Interviewer: The target is a cell wall hydrolase SleB domain-containing protein from Clostridia.

Target sequence: MLPGQVLRVTADKILPVNEEELRLIARVINAEARGESFIGKVAVGAVIVNRLRHPAFPKTVREVIFQCTNGIYEFTPVADGSINLEPDEDAFRAAELAVRGVDPTNGALFFYNPQTARDQWIRTLPVTVAIGNHVFAVNTVTNI

Starting minibinder: SLLDEYDALFDRYVAQYENGELTADEGIAKLDALFDLVQEQIVKTEGAGDKKAFYAYLELQAFIFTRIQKIKQ

Modelled complex:
């Protein structure tokens, strides 16, 4: 490595997923981030990956994506069935980057559209970045 | 190639920031300018149907954006 050069990708940042798990991540990205920029799609994937790495969340891709808390699914596409739509190429590419550790959100665990979100609690969370139509947020309190 | 040039600029600007040659504001300004140059190539390569280059520029743009957010942190 040249002096001052930062390694762009390292193996220790890669989340090992099988093809089914990668497709499931891509399906969520496809449903949540249709019409968003490519970076916005990567950002949604990064939230899923960040949850998988966080001790307060389930440890498998399927459990994180299908997580249901107090009768409400964490990802709306699970509830409305849009998760069953085939992901487009952009969604697959975004999922690949997210599992390789690309995180435009600075470690966000949550995201919402401020124009449409009805959950008042999520609006109180510390925001890390806004990308397109989404706001990305962390929770310094681990009561999930 | 132009992609190779933009990849090298990204790596150089990051290195200059990390070694103290650029302030945070200077580093962000250079990376923002590079982000815009990469965006131009995304549009051109998509219009040309050059999918390999198109996705390579998208990947670079994601790295640029991610680094800008990290510097702002």
């Amino acid at each position: 490595m040249l002096p001052g050069q930062v390694l762009r990708v390292t193996a220790d940042k890669i989340l090992p997923v099988n093809e089914e798990e990668l497709r499931l991540i891509a399906r969520v990205i496809n449903a949540e981030a249709r019409g968003e920029s490519f970076i916005g799609k990567v950002a949604v994937g990064a939230v899923i990956v960040n949850r998988l790495r966080h001790p307060a969340f389930p440890k498998t891709v399927r459990e994180v994506i299908f997580q249901c808390t107090n009768g409400i699914y964490e990802f709306t596409p699970v509830a409305d069935g849009s998760i069953n739509l085939e992901p487009d190429e952009d969604a697959f590419r975004a999922a690949e980057l997210a599992v390789r550790g690309v995180d435009p959100t600075n470690g966000a665990l949550f995201f919402y559209n401020p124009q449409t979100a009805r959950d008042q609690w999520i609006r109180t969370l510390p925001v890390t970045v806004a990308i397109g139509n989404h706001v990305f947020a962390v929770n310094t309190v681990t009561n999930i | 190639s132009l992609l190779d040039e933009y990849d090298a600029l990204f790596d150089r600007y990051v290195a200059q920031y990390e070694n103290g040659e650029l302030t945070a504001d200077e580093g962000i300004a250079k990376l923002d300018a590079l982000f815009d140059l990469v965006q131009e190539q995304i549009v051109k390569t998509e219009g040309a149907g050059d999918k390999k280059a198109f996705y390579a520029y998208l990947e670079l743009q994601a790295f640029i954006f991610t680094r800008i957010q990290k510097i702002k942190q």

Designer: Every structure and binding outcome here is a computed prediction, with nothing measured in an assay.

Interviewer: What happens in the first round, with asparagine in place of the binder's Gln61?

Designer: It is predicted to bind far more weakly than the starting design, our baseline. Gln61, on the binder's third helix, rests against the target's Ile39, whereas the variant has no reliable placement on the target. Asparagine keeps the amide but is one carbon shorter, so reach may matter here.

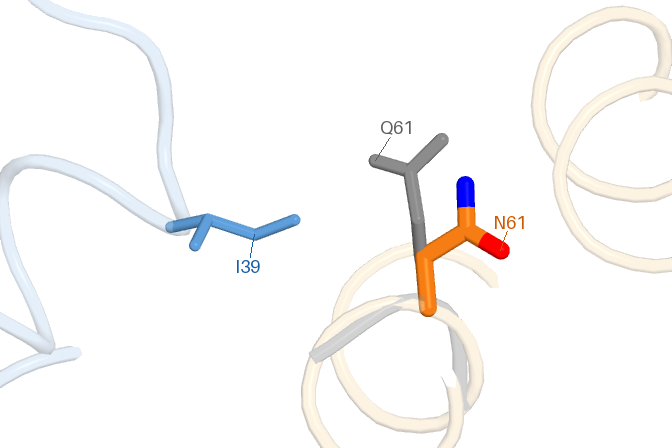
Asparagine in place of Gln61 near target Ile39, overlaid on the baseline pose, with the old side chain gray, the new one orange and target residues blue. Dashes in these pictures mark polar contacts in a single prediction; the text counts only contacts that most of the models share.

Interviewer: And methionine in place of Phe63, on the same helix?

Designer: A large predicted loss. Phe63 lies against the target's Arg8, Val9 and Val102, and with methionine the model cannot settle on a bound arrangement. Methionine is hydrophobic too, but its flexible chain probably cannot replace a broad, flat ring.

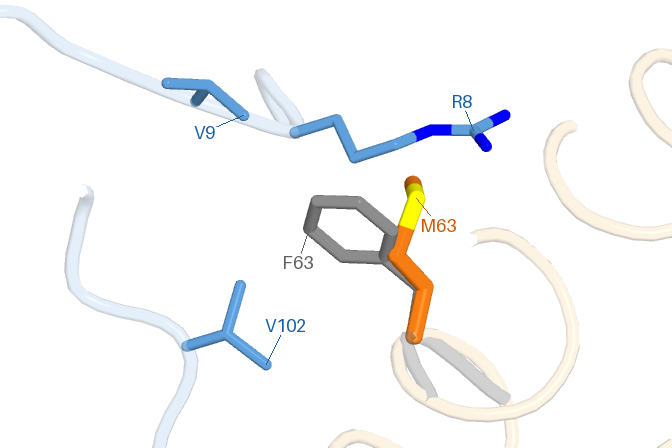
Methionine in place of Phe63, overlaid on the baseline pose, with target Arg8, Val9 and Val102.

Interviewer: What about leucine in place of Phe35, on the second helix?

Designer: That scores far below the baseline. Phe35 meets the target's Ile39, as Gln61 does. The smaller leucine may leave that hydrophobic side chain poorly covered, though the variant's docking is too uncertain to show it.

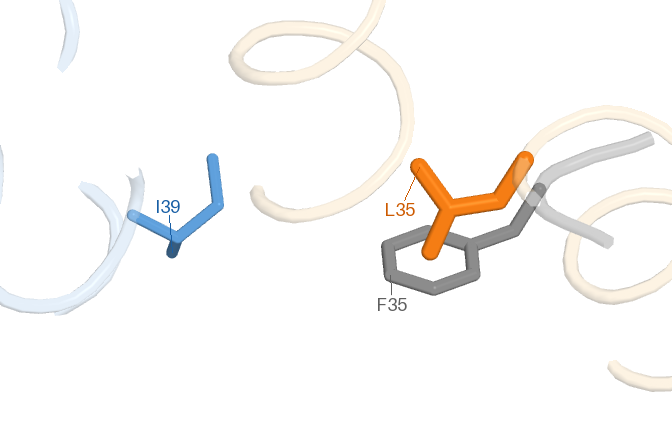
Leucine in place of Phe35, with target Ile39.

Interviewer: How does arginine in place of Glu59 fare?

Designer: It is much less likely to bind, by the model, and has no dependable pose. Glu59, on the third helix, leans on the target's Leu97. Reversing its charge could be unfavorable because the target's Arg93 and Arg100 are in that neighborhood.

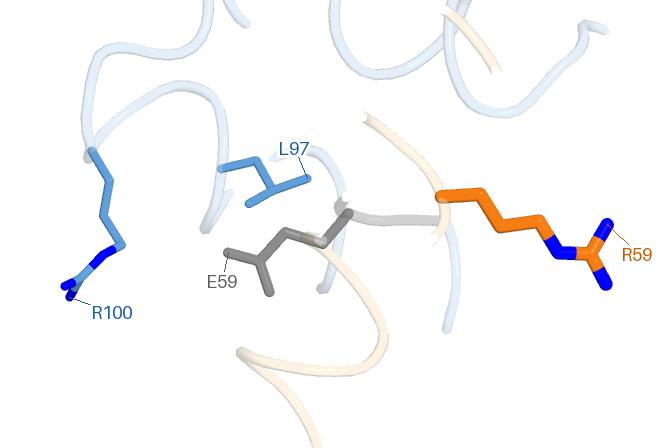
Arginine in place of Glu59, with target Leu97 and Arg100.

Interviewer: Suppose we put isoleucine in place of Phe63.

Designer: The result is a far poorer predicted binder. The ring's packing with the target's Arg8, Val9 and Val102 gives way to an uncertain placement. Neither flexible methionine nor branched isoleucine substitutes for it, which suggests this site needs aromatic size and shape as well as hydrophobicity.

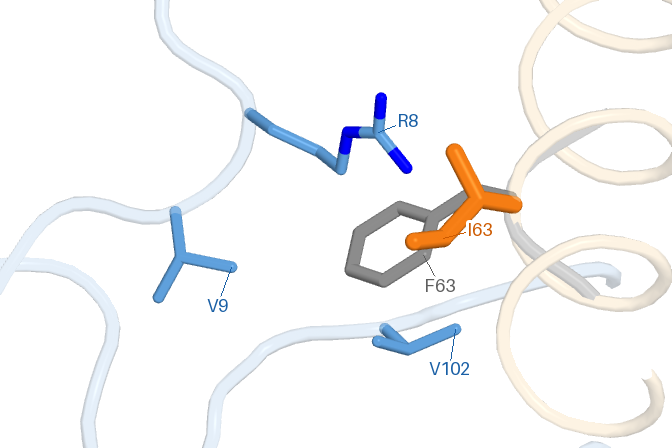
Isoleucine in place of Phe63, overlaid on the baseline pose, with target Arg8, Val9 and Val102.

Interviewer: What does glycine in place of Ala62 do?

Designer: Predicted binding is much weaker, with no convincing complex. Ala62 only grazes the target's Ile39, Leu97 and Val102. Glycine removes its methyl group and makes the backbone more flexible, so it may both leave a gap and loosen the third helix.

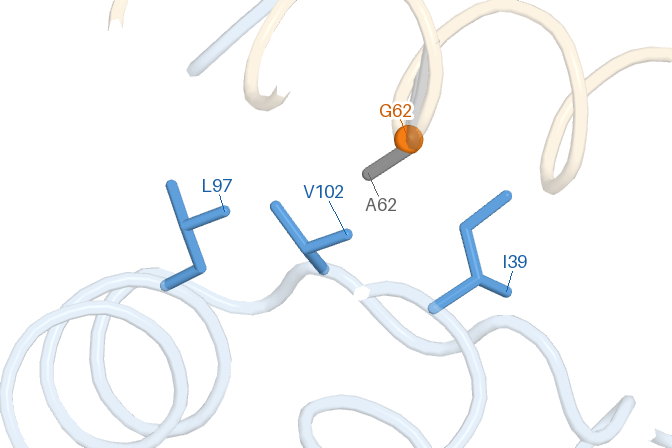
Glycine in place of Ala62, overlaid on the baseline pose, with target Ile39, Leu97 and Val102.

Interviewer: Next is aspartate in place of Leu60.

Designer: It scores well below the baseline, by a large margin. Leu60, also on the third helix, just brushes the target's Arg8. An acid might seem a natural partner for arginine, yet no trustworthy pose emerges. Perhaps leucine's fit within the binder matters more than that faint contact.

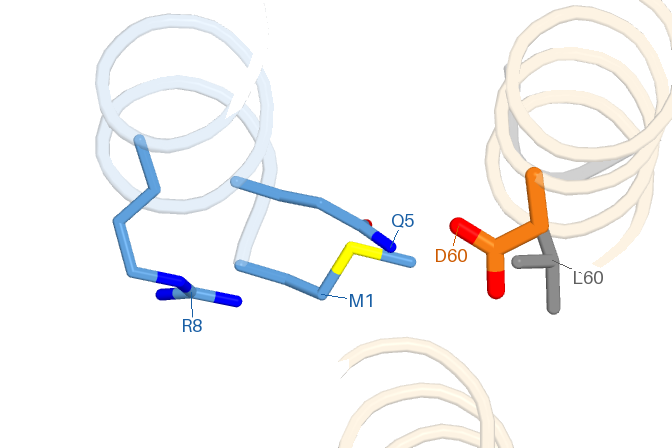
Aspartate in place of Leu60, with target Met1, Gln5 and Arg8.

Interviewer: And arginine in place of Glu18, on the first helix?

Designer: The model predicts a large loss and cannot place the variant with confidence. Glu18 has no consistent contact with the target, so contacts don't explain this one. The starting complex may simply be marginal, which calls for caution in interpreting each of these losses.

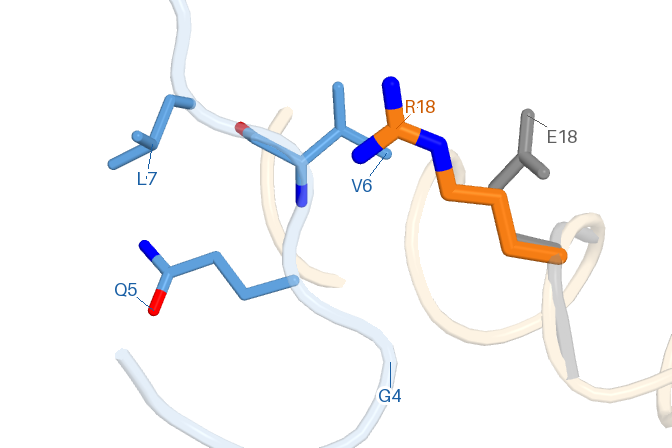
Arginine in place of Glu18, overlaid on the baseline pose, with target Gly4, Gln5, Val6 and Leu7.

Interviewer: What comes of serine in place of Asp7?

Designer: That variant is far less likely to bind, by the model. Asp7, on the first helix, forms a salt bridge with the target's Arg8, as does the binder's Asp11. Neutral serine cannot supply that charge pairing, which may be why a well-defined pose disappears.

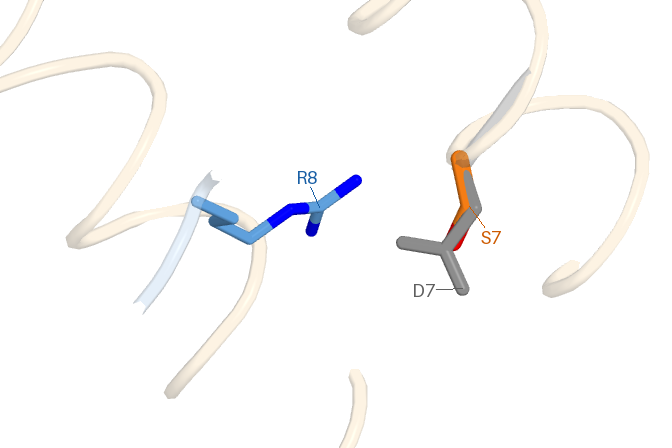
Serine in place of Asp7, overlaid on the baseline pose, with target Arg8.

Interviewer: How about tryptophan in place of Leu60?

Designer: It is predicted to bind far more weakly. Leucine's light touch on the target's Arg8 is replaced by no clear docking at all. With both a small acid and a bulky aromatic disfavored, I infer that a medium-sized hydrophobic side chain fits here. The baseline is still the starting design.

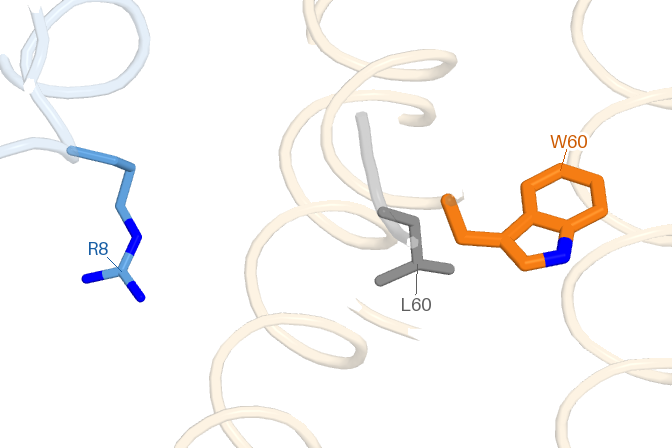
Tryptophan in place of Leu60, with target Arg8.

Interviewer: What happens with glutamate in place of Asp32?

Designer: A predicted gain, and this becomes the baseline. Neither residue, on the second helix, keeps up a contact with the target. Elsewhere, the binder's Tyr55 now packs against the target's Asp90, to which it already hydrogen-bonds. Glutamate generally suits helices better than aspartate, so it may steady the binder, but the contacts offer no direct explanation.

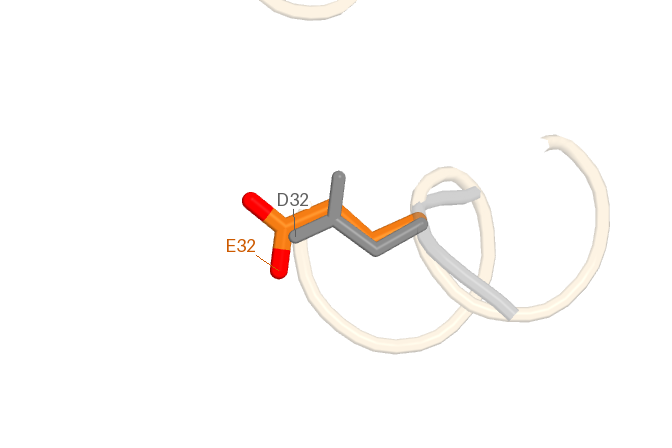
Glutamate in place of Asp32, with no target residue close enough to be drawn.

Interviewer: With Glu32 carried forward, what does asparagine in place of Gln61 do?

Designer: It scores far below the new baseline. Glutamine rests on the target's Ile39, and asparagine again leaves the pose unresolved. The same result in both backgrounds supports the idea that the longer side chain is needed.

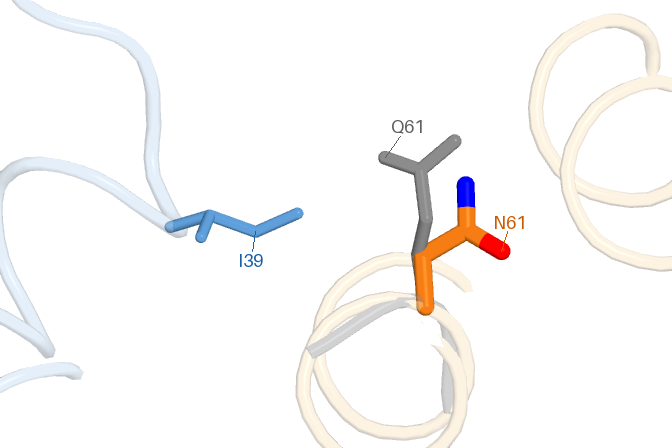
Asparagine in place of Gln61 in the Glu32 design, overlaid on the baseline pose, with target Ile39.

Interviewer: And arginine in place of Tyr55, on the third helix?

Designer: This is a much poorer predicted binder. Tyr55 packs against the target's Glu89, Asp90 and Arg93 and hydrogen-bonds to Asp90. Arginine keeps only Glu89, touching it and forming a salt bridge. The binder's Glu59 gains a bridge to Arg93, while its Lys51 loses one to Glu89. The new charge pairs apparently cannot make up for a ring that spans the patch.

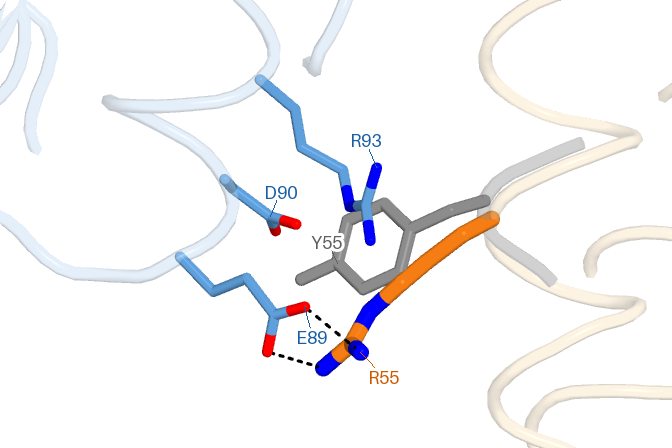
Arginine in place of Tyr55, with target Glu89, Asp90 and Arg93.

Interviewer: What about histidine in place of Phe65, farther along that helix?

Designer: It brings a large predicted loss. Phe65 sits against the target's Ile39, Pro104, Val129 and Ile131, and histidine retains only Ile39. The binder's Gln61 also loses Ile39, and its Gln69 loses a backbone hydrogen bond with the target's Asn106. A smaller, more polar ring seems ill suited to this hydrophobic patch.

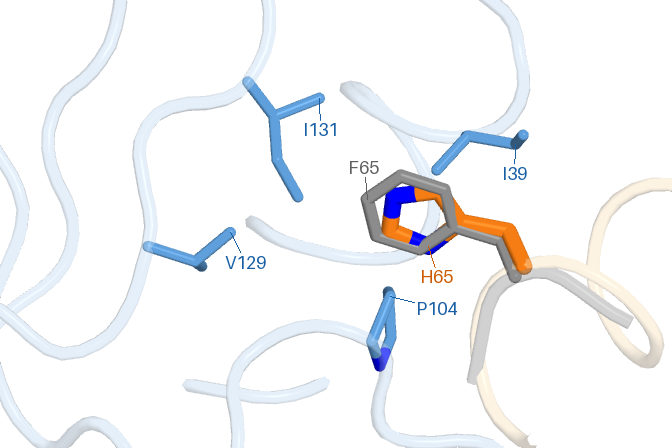
Histidine in place of Phe65, with target Ile39, Pro104, Val129 and Ile131.

Interviewer: And isoleucine in place of Phe65?

Designer: The model rates it far less likely to bind and finds no credible pose. Isoleucine matches the patch's nonpolar character but probably cannot stretch from the target's Ile39 to Pro104, Val129 and Ile131. Taken with histidine, this suggests the position needs both size and hydrophobicity.

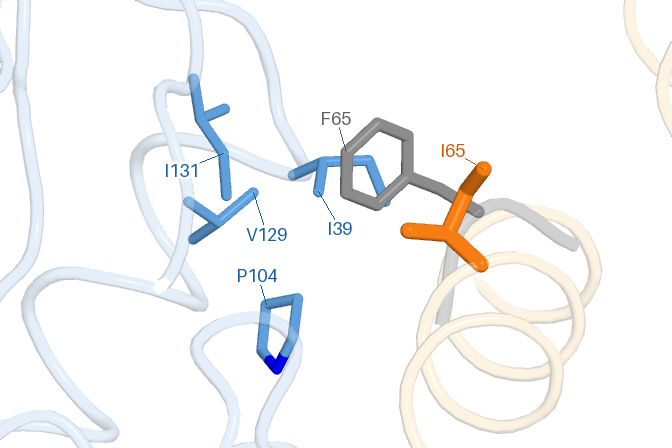
Isoleucine in place of Phe65, with target Ile39, Pro104, Val129 and Ile131.

Interviewer: How does glutamate in place of Leu58 fare?

Designer: It is predicted to bind more tightly, and the edit is kept. Leu58, on the third helix, packs against the target's Phe38. Glutamate preserves that contact and adds a salt bridge to the target's Arg93, though it comes close to the like-charged Asp90. The binder's Glu59 also bridges to Arg93, and Tyr55 gains a backbone hydrogen bond with it. In exchange, Tyr55 gives up its packing and hydrogen bond with Asp90, and Lys51 its bridge to Glu89. The fuller engagement of Arg93 plausibly outweighs those costs.

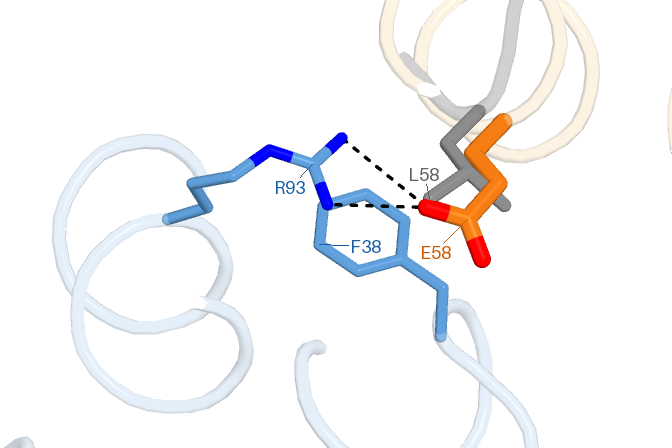
Glutamate in place of Leu58, with target Phe38 and Arg93.

Interviewer: Which design is best overall?

Designer: The one with glutamate in place of both Asp32 and Leu58. It is a far better predicted binder than the start, and its interface is modelled with confidence.

Final sequence: SLLDEYDALFDRYVAQYENGELTADEGIAKLEALFDLVQEQIVKTEGAGDKKAFYAYEELQAFIFTRIQKIKQ

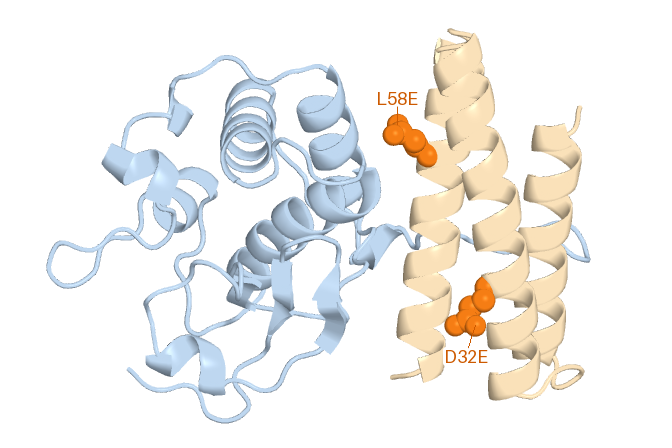
The whole final complex, with the target pale blue, the binder pale orange and the side chains that differ from the start as orange spheres.

Interviewer: So what does this target want from a binder?

Designer: The predictions favor large aromatic side chains on its hydrophobic patches: the binder's Phe65 against the target's Ile39, Pro104, Val129 and Ile131, Phe63 against Arg8, Val9 and Val102, and Phe35 against Ile39. Gln61 appears to need its length to reach Ile39, and Tyr55 suits the charged patch around the target's Glu89 and Arg93.

They also favor acids facing the target's arginines, with Asp7 and Asp11 at Arg8, and Glu58 and Glu59 at Arg93. Those glutamates pack against the target's Phe38 as well. Away from the interface, glutamate is preferred to aspartate at binder position 32, possibly for helix stability.

By the model, the things to avoid are replacing those rings with smaller or non-aromatic side chains, shortening Gln61, and removing or reversing the charge at Asp7 or Glu59. Residues with little or no target contact also deserve care, since the predictions favor keeping the binder's Ala62, Leu60 and Glu18 over the replacements tried.